# Fitting a helical minibinder to a RelE/ParE toxin

The starting design is a 93-residue helical minibinder that sits against the strands and a neighbouring helix of a type II toxin-antitoxin system RelE/ParE family toxin from Trichonephila. Every structure here is computed, and every binding outcome is inferred from those models without any measurement.

Target sequence: MYTIVYAKTARDIFSNLCGRQKDHLELTKEKLVEDPYRHSKPLKGKDHKGVRSARFGRHRILLRVDQEMSQVTIVGGDDRGRVYLH

Starting design: MKNFTKDQKVLYNFMSLYIEILKEEGFTRKELKKELKKDPRESLRRAYVGVMKSNGINPDKFKKEFEKELEKQSDEELKEIIDEALEKVFGPQ

A model of the two together, with the target as the first chain:
């Protein structure tokens, strides 16, 4: 099992979600606790080394995995049509 | 925590995150060392629940897996995990 933490620069990125969007985020976080590699995929691009993406509805969680420490760090996210690292 | 097994690292992560939450609420290192080490097994259970709730995750979802990892540890090993987590959050004494 993995622990989930927000990078300091990303801690408020999902604070404005409501209702169903928040429920989808929480369900996706459960999958990341279980297996972040099964439930995310590598983000393409030269400037995204080691960053993975997990989808919830039309949103994305951008994350890094520390396998040695069994920890997922949320580093960014967006609505569909935007891709941001923090 | 260099000598921790992978299972112990998971417990250490939960405890470290819990201690950060408690520190933000105003608890001191001295208070936490005393309180958390009175019943280290229960302290790890509280850390699990607190961290899962802070992420919006139902603690019941992974409770059995967490208890399995916790059961592998002696009370002394859990006290060492608590000491290392206090050091991580507050720094060396």
């Amino acid at each position: 099992m993995y622990t989930i933490v927000y990078a300091k620069t990303a801690r408020d990125i999902f604070s404005n979600l409501c209702g169903r969007q928040k429920d989808h985020l929480e369900l996706t976080k459960e999958k990341l606790v279980e297996d972040p590699y099964r439930h995310s995929k590598p983000l393409k691009g030269k400037d995204h080394k080691g960053v993975r993406s997990a989808r919830f509805g039309r949103h994305r969680i951008l994350l890094r995995v520390d396998q040695e420490m069994s920890q997922v760090t949320i580093v960014g996210g967006d609505d569909r049509g935007r891709v941001y690292l923090h | 925590m260099k000598n921790f097994t992978k299972d112990q690292k998971v417990l250490y992560n939960f405890m470290s995150l819990y201690i950060e939450i408690l520190k933000e609420e105003g608890f001191t290192r001295k208070e936490l060392k005393k309180e958390l080490k009175k019943d280290p097994r229960e302290s790890l259970r509280r850390a699990y629940v607190g961290v899962m709730k802070s992420n919006g995750i139902n603690p019941d979802k992974f409770k059995k897996e967490f208890e399995k990892e916790l059961e592998k540890q002696s009370d002394e090993e859990l006290k060492e995990i608590i000491d290392e987590a206090l050091e991580k959050v507050f720094g060396p004494q």

The binder's helix 1 runs past the target's Met69, Thr3 and Val5. Asn55, on helix 3, hydrogen bonds to the backbone of the target's Ile4. The following loop and helix 4 cover the target helix bearing Lys29, Glu30, Val33 and Glu34, and both helices 1 and 4 touch the target's Met1.

Each step makes two mutations in the parent, the best design so far. Mutations always refer to the binder.

## Helix 4 and the target's glutamates

If we introduce F62K and E65K, does predicted binding go down? Yes, it drops sharply, and the starting design remains the parent. Phe62 spreads across the target's Met1, Glu30, Val33 and Glu34. Lysine forms a salt bridge with Glu34 and still touches Met1, but leaves the other two. Lys65, meanwhile, loses the hydrogen bond Glu65 makes to the target's Met1 backbone. A new charge pair seems poor payment for these losses.

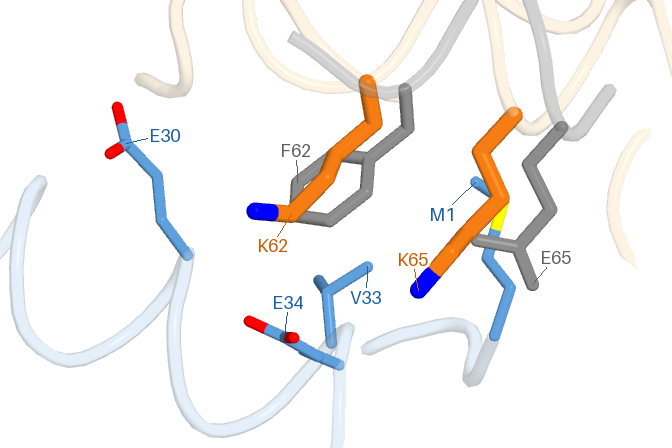
F62K and E65K beside the target's Met1, Glu30, Val33 and Glu34, with old side chains in gray, new ones in orange and target residues in blue. Only one of the repeated predictions is pictured each time, with dashes for its possible hydrogen bonds; the text goes by what most predictions agree on, which may be fewer bonds.

What do K30E and K61R do to the modelled interaction? They tighten it, and this variant becomes the parent. Lys61 merely leans against the target's Glu30, whereas arginine, with its broad guanidinium group, forms a salt bridge there. Asn55 also settles against the target's Ile4. The binder's position 30 has no steady contact either way, so the bridge is the likelier explanation, though it is not tested alone.

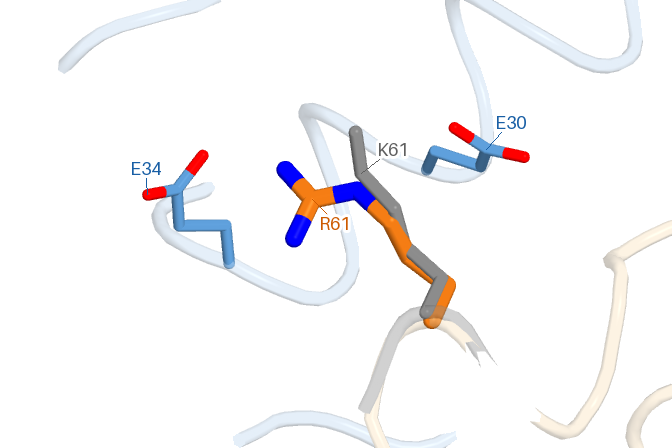
K61R near the target's Glu30 and Glu34.

## Helix 1 and its surroundings

What is the binding consequence of K9E with F66V? Predicted binding is greatly reduced, and the variant cannot be placed reliably on the target. In the parent, Lys9 pairs with the target's Glu68 and lies along its Met69, so glutamate would bring like charges together. Valine also shortens Phe66, which only grazes the target's Met1. Repulsion is a plausible cause, but both mutations are dropped.

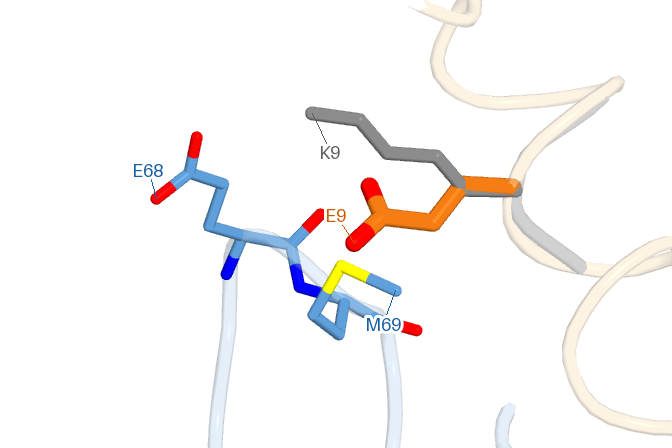
K9E laid onto the parent's pose, with the target's Glu68 and Met69.

Are F27K and S43A likely to strengthen binding? Yes, the prediction improves, and both are carried forward. Neither the loop position 27 nor position 43 in helix 3 touches the target steadily, before or after. Alanine generally favors helices, but the contacts do not explain this gain.

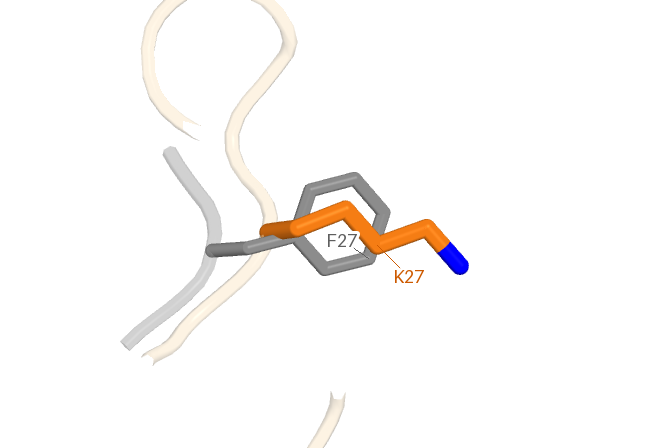
F27K, with no target residue close enough to be drawn.

Is the F14I, L17Y variant worse at binding than the parent? Yes, it is predicted to be far worse. Phe14 rests on the target's Met1 and Thr3, which the smaller isoleucine hardly reaches. Tyr17 keeps the contact Leu17 has with the target's Val5, but Val10 and Phe66 both lose hold of the target's Met1. This suggests a loosened hydrophobic cluster, although tyrosine's bulk may contribute.

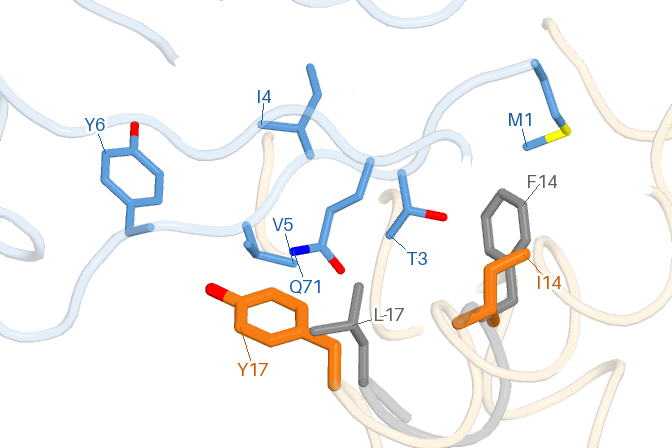
L17Y and F14I beside the target's Met1, Thr3, Ile4, Val5, Tyr6 and Gln71.

## Helix 3 and the adjoining loop

How does binding fare with N55G and G56P? It is badly impaired in the prediction, which finds no convincing placement. The parent's Asn55 nestles against the target's Ile4 and hydrogen bonds to both that residue's backbone and the target's Lys29. Glycine removes this side chain entirely. Gly56 only brushes the target's Glu26, but a rigid proline may distort the turn out of helix 3.

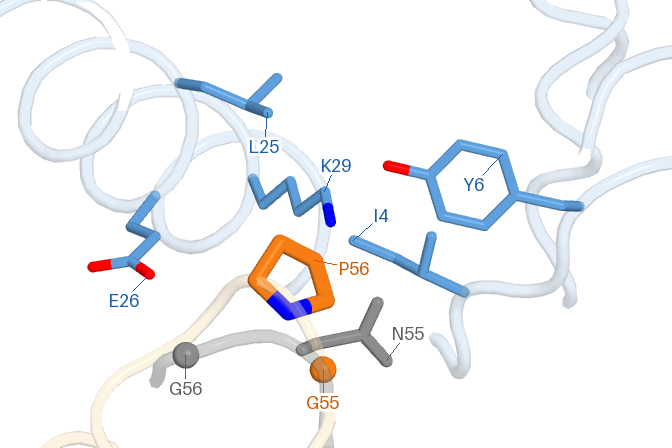
G56P and N55G laid onto the parent's pose, with the target's Ile4, Tyr6, Leu25, Glu26 and Lys29.

If we bring in M52Y and G56K, does expected binding fall? Yes, it falls, despite new contacts. Met52 just reaches the target's Val33, while tyrosine presses against it and hydrogen bonds to the target's Tyr2 backbone. Lys56 meets the target's Glu26, and Asn13 bonds to its Gln71, but Val10 leaves the target's Met1. Perhaps the loop needs glycine's flexibility, or the larger side chains shift the fit.

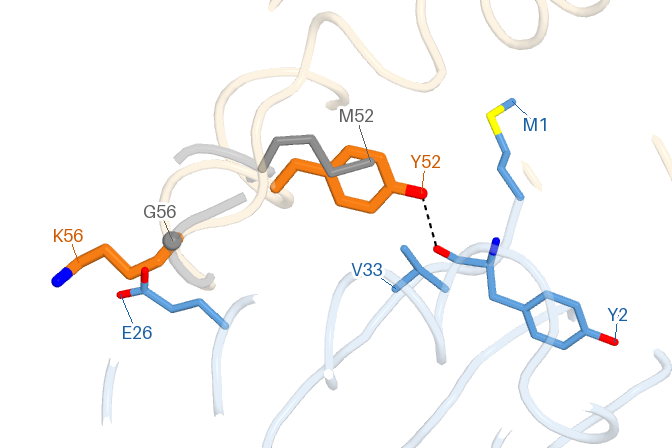
M52Y and G56K with the target's Met1, Tyr2, Glu26 and Val33.

## Around the target's N-terminus

What happens to the interaction with K6S and E65L? It loosens in the model. Lys6 skims the target's Gln67, Glu68 and Ser70, and serine makes no steady contact. Leu65 still lies against the target's Met1, but cannot hydrogen bond to its backbone as glutamate does. Asn58 gains a backbone bond to the target's Glu26, while Ile57 slips off its Glu30. As with E65K, the missing bond at position 65 is a suspect.

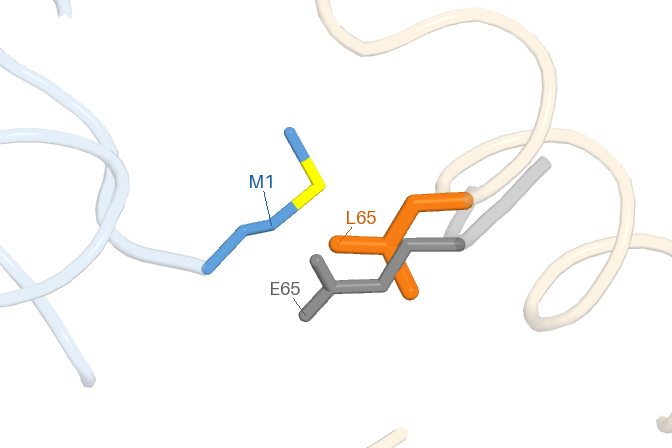
E65L beside the target's Met1.

What do M1N and F66L mean for binding? Predicted binding is essentially unaltered, so the parent stays. The binder's own Met1 gives up its contact with the target's Met69. Phe66, which in this parent sits against the target's Met1, becomes a leucine that scarcely reaches it, and Val10 loses touch as well. These contacts appear to be expendable.

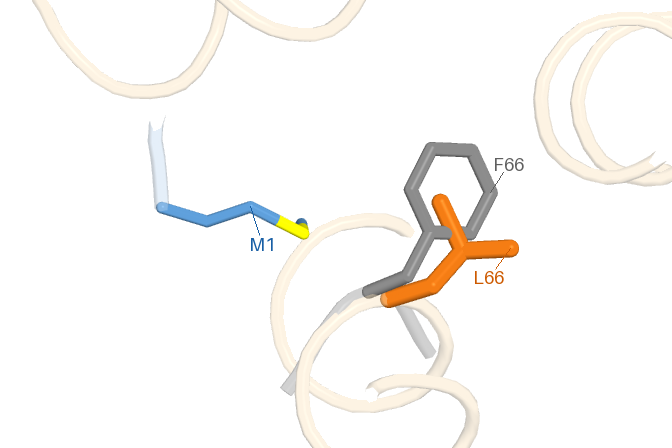
F66L beside the target's Met1.

Should we expect L17G and A43S to strengthen binding? No, they are probably neutral, and neither is kept. Glycine abandons Leu17's contact with the target's Val5, and Phe66 comes off the target's Met1. Position 43 returns to serine, still without a steady contact. Leu17 therefore looks dispensable, and the earlier gain may owe more to F27K than to S43A, although the pairing leaves that open.

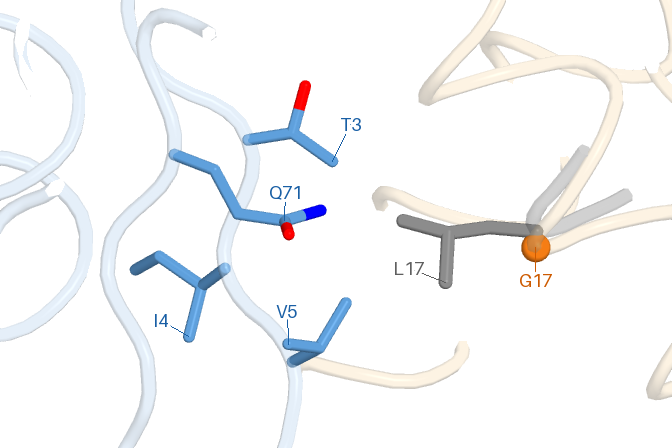
L17G near the target's Thr3, Ile4, Val5 and Gln71.

## Along the target's helix, strands and Met69

Does the M1V, I57N variant bind less well than the parent? Yes, far less well by prediction, with no trustworthy bound arrangement. The parent's Ile57 lies against the target's Lys29 and Glu30, whose side chains offer nonpolar stems beneath their charged tips. Polar asparagine is a poor match for such a surface. Since the binder's Met1 could leave the target's Met69 harmlessly in M1N, suspicion falls mainly on I57N.

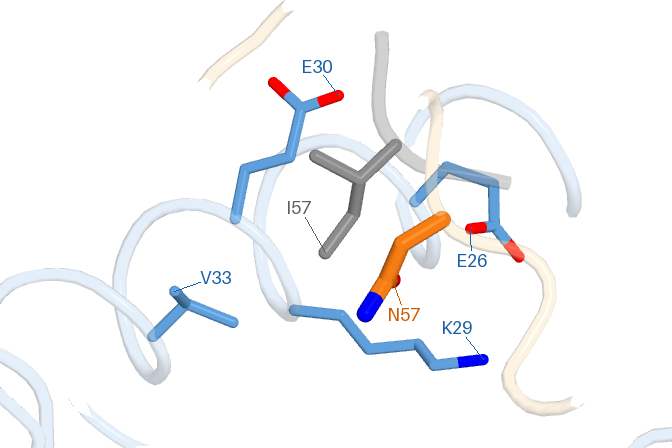
I57N with the target's Glu26, Lys29, Glu30 and Val33.

How would we describe the outcome of N13H and F14V? Modelled binding is severely impaired. Histidine preserves Asn13's contact with the target's Thr3 and its hydrogen bond to the target's Met69 backbone, and also leans on that methionine. Val14, however, loses the target's Met1 and only grazes Thr3. Tyr12 leaves the target's Met69 while Tyr48 finds its Met1. Again, a small branched residue seems unable to stand in for the ring of Phe14.

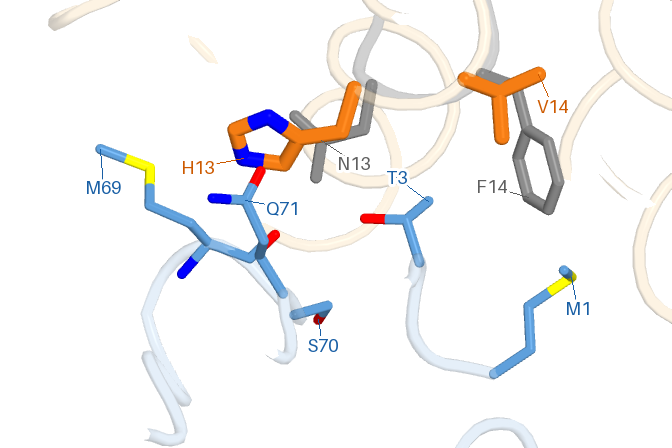
N13H and F14V beside the target's Met1, Thr3, Met69, Ser70 and Gln71.

If we try K9L and E65I, does computed binding go down? Yes, it declines. Leu9 keeps lysine's contact with the target's Met69 but forfeits the salt bridge to Glu68. Ile65 loses the bond to the target's Met1 backbone and hardly meets that residue. Ile57 comes off the target's Glu30 and Phe66 off its Met1, while Asn58 gains a backbone bond to Glu26. Hydrophobic surface apparently does not replace these polar interactions.

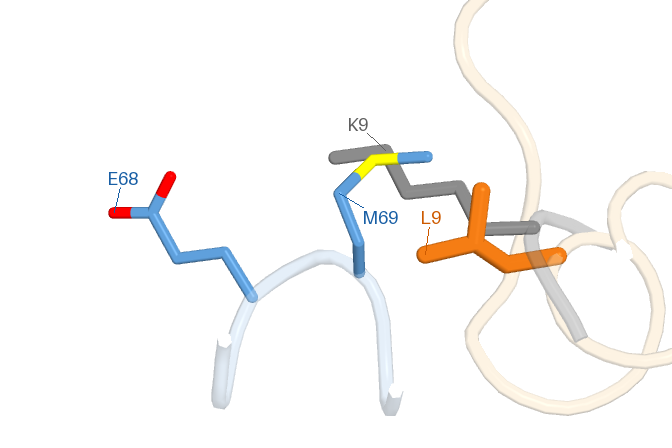
K9L beside the target's Glu68 and Met69.

What do K6R and I57P do to the interaction? They are predicted to loosen it greatly. Arg6 keeps none of lysine's light contacts. Pro57 retains isoleucine's hold on the target's Lys29 and Glu30 and even adds Val33. Across the interface, though, Val10 leaves the target's Met1 and Glu65 loses its hydrogen bond there. Proline may reshape the loop and so displace helix 4.

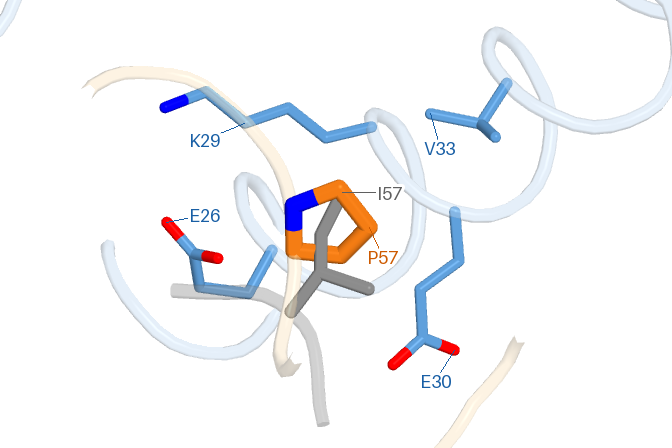
I57P with the target's Glu26, Lys29, Glu30 and Val33.

What follows for binding from N13L and N55D? A large predicted reduction, and the model cannot settle on a complex. Both asparagines hydrogen bond to the target's backbone, Asn13 at Met69 and Asn55 at Ile4. Leucine has no polar group, and aspartate, although similar in shape to asparagine, lacks its hydrogen bond donor. That may outweigh any attraction to the target's Lys29, but either mutation could be responsible.

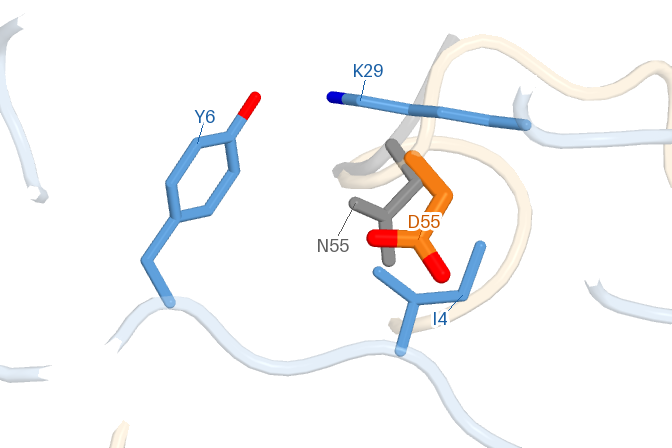
N55D laid onto the parent's pose, with the target's Ile4, Tyr6 and Lys29.

## Helices 1 and 4 and the target's methionines

Are E25K and E69M likely to strengthen binding? Yes, predicted binding improves, and this variant becomes the parent. The binder's Glu69 has no steady contact, but a flexible, nonpolar methionine there reaches the target's Met1. Asn13 also gains a hydrogen bond to the target's Thr3. Position 25 stays clear of the target, so fuller enclosure of Met1 is the natural reading, though E25K may help indirectly.

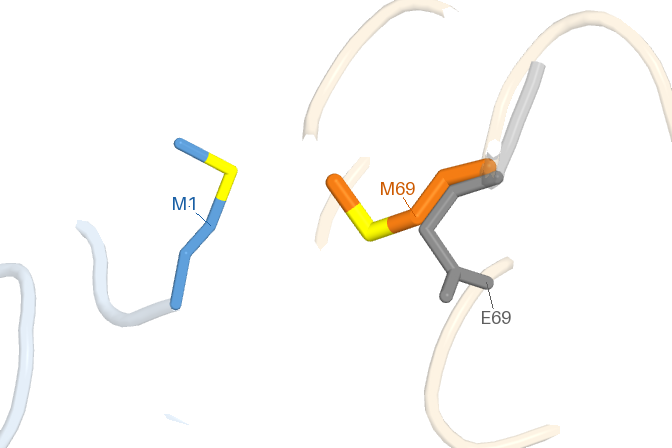
E69M beside the target's Met1.

Is the Y12F, E24D variant a poorer binder than the parent? No, their predictions are comparable, and the parent is retained. Phe12 covers the target's Met69 as tyrosine does, suggesting that the hydroxyl adds little. The shorter Asp24 loses the salt bridge Glu24 makes with the target's Arg11, at no evident cost.

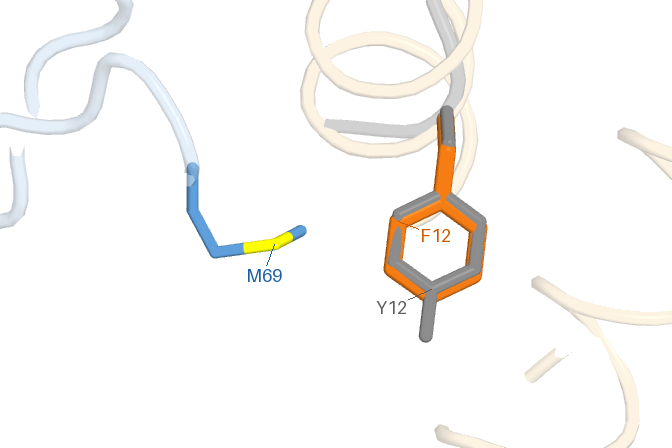
Y12F beside the target's Met69.

How does binding respond to N13A and F62M? It is heavily impaired in the prediction. Alanine loses Asn13's hydrogen bonds to the target's Thr3 and Met69. Met62 keeps the target's Met1, Val33 and Glu34 but not Glu30. Leu17, Met52 and Arg61 pick up contacts with the target's Thr3, Val33 and Glu30 respectively. Meanwhile Lys6 and Asn55 lose hydrogen bonds to its Gln67 and Lys29, and Lys9 leaves its Met69. The interface seems to rearrange without making up the loss.

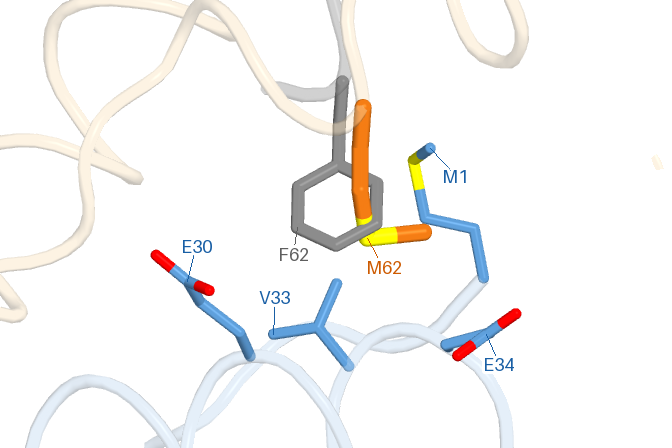
F62M with the target's Met1, Glu30, Val33 and Glu34.

## The whole interface

The best design carries E25K, F27K, K30E, S43A, K61R and E69M. It is predicted to bind far better than the starting design, and its interface is modelled with confidence.

Final design: MKNFTKDQKVLYNFMSLYIEILKEKGKTREELKKELKKDPREALRRAYVGVMKSNGINPDRFKKEFEKMLEKQSDEELKEIIDEALEKVFGPQ

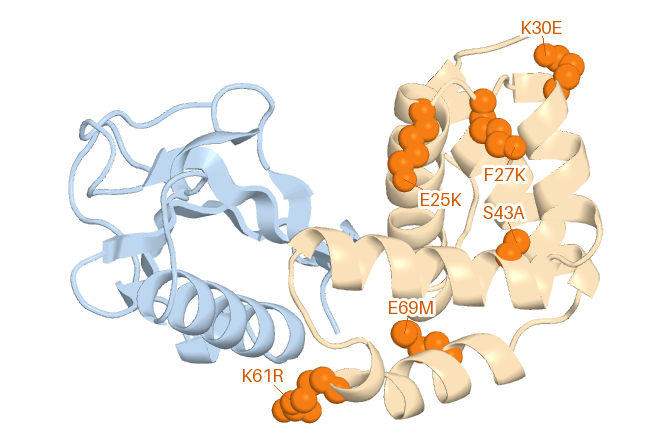
The final complex, with the target in pale blue, the binder in pale orange and side chains that differ from the start as orange spheres.

Because mutations come in pairs, the lessons about single positions are inferences. The predictions favor a hydrophobic cradle for the target's Met1, with aromatic rings at binder positions 14 and 62 and methionine at 69. They also favor isoleucine at 57, against the target's Lys29 and Glu30, with glycine just before it.

Around that nonpolar surface, the models favor specific polar partners: asparagine at 13 for the target's Thr3 and Met69 backbone, asparagine at 55 for its Ile4 backbone and Lys29, glutamate at 65 for its Met1 backbone, and lysine at 9 for its Glu68. Arginine at 61 accompanies a gain, although its salt bridge is not among the final design's steady contacts. Lysine at 6 is best left in place, while positions 1, 12, 17, 24 and 66 each tolerate at least one replacement.

The predictions argue against shrinking Phe14 or Phe62, putting proline in the loop after helix 3, placing negative charge opposite the target's Glu68, and trading side chains that hydrogen bond to the target's backbone for hydrophobic ones.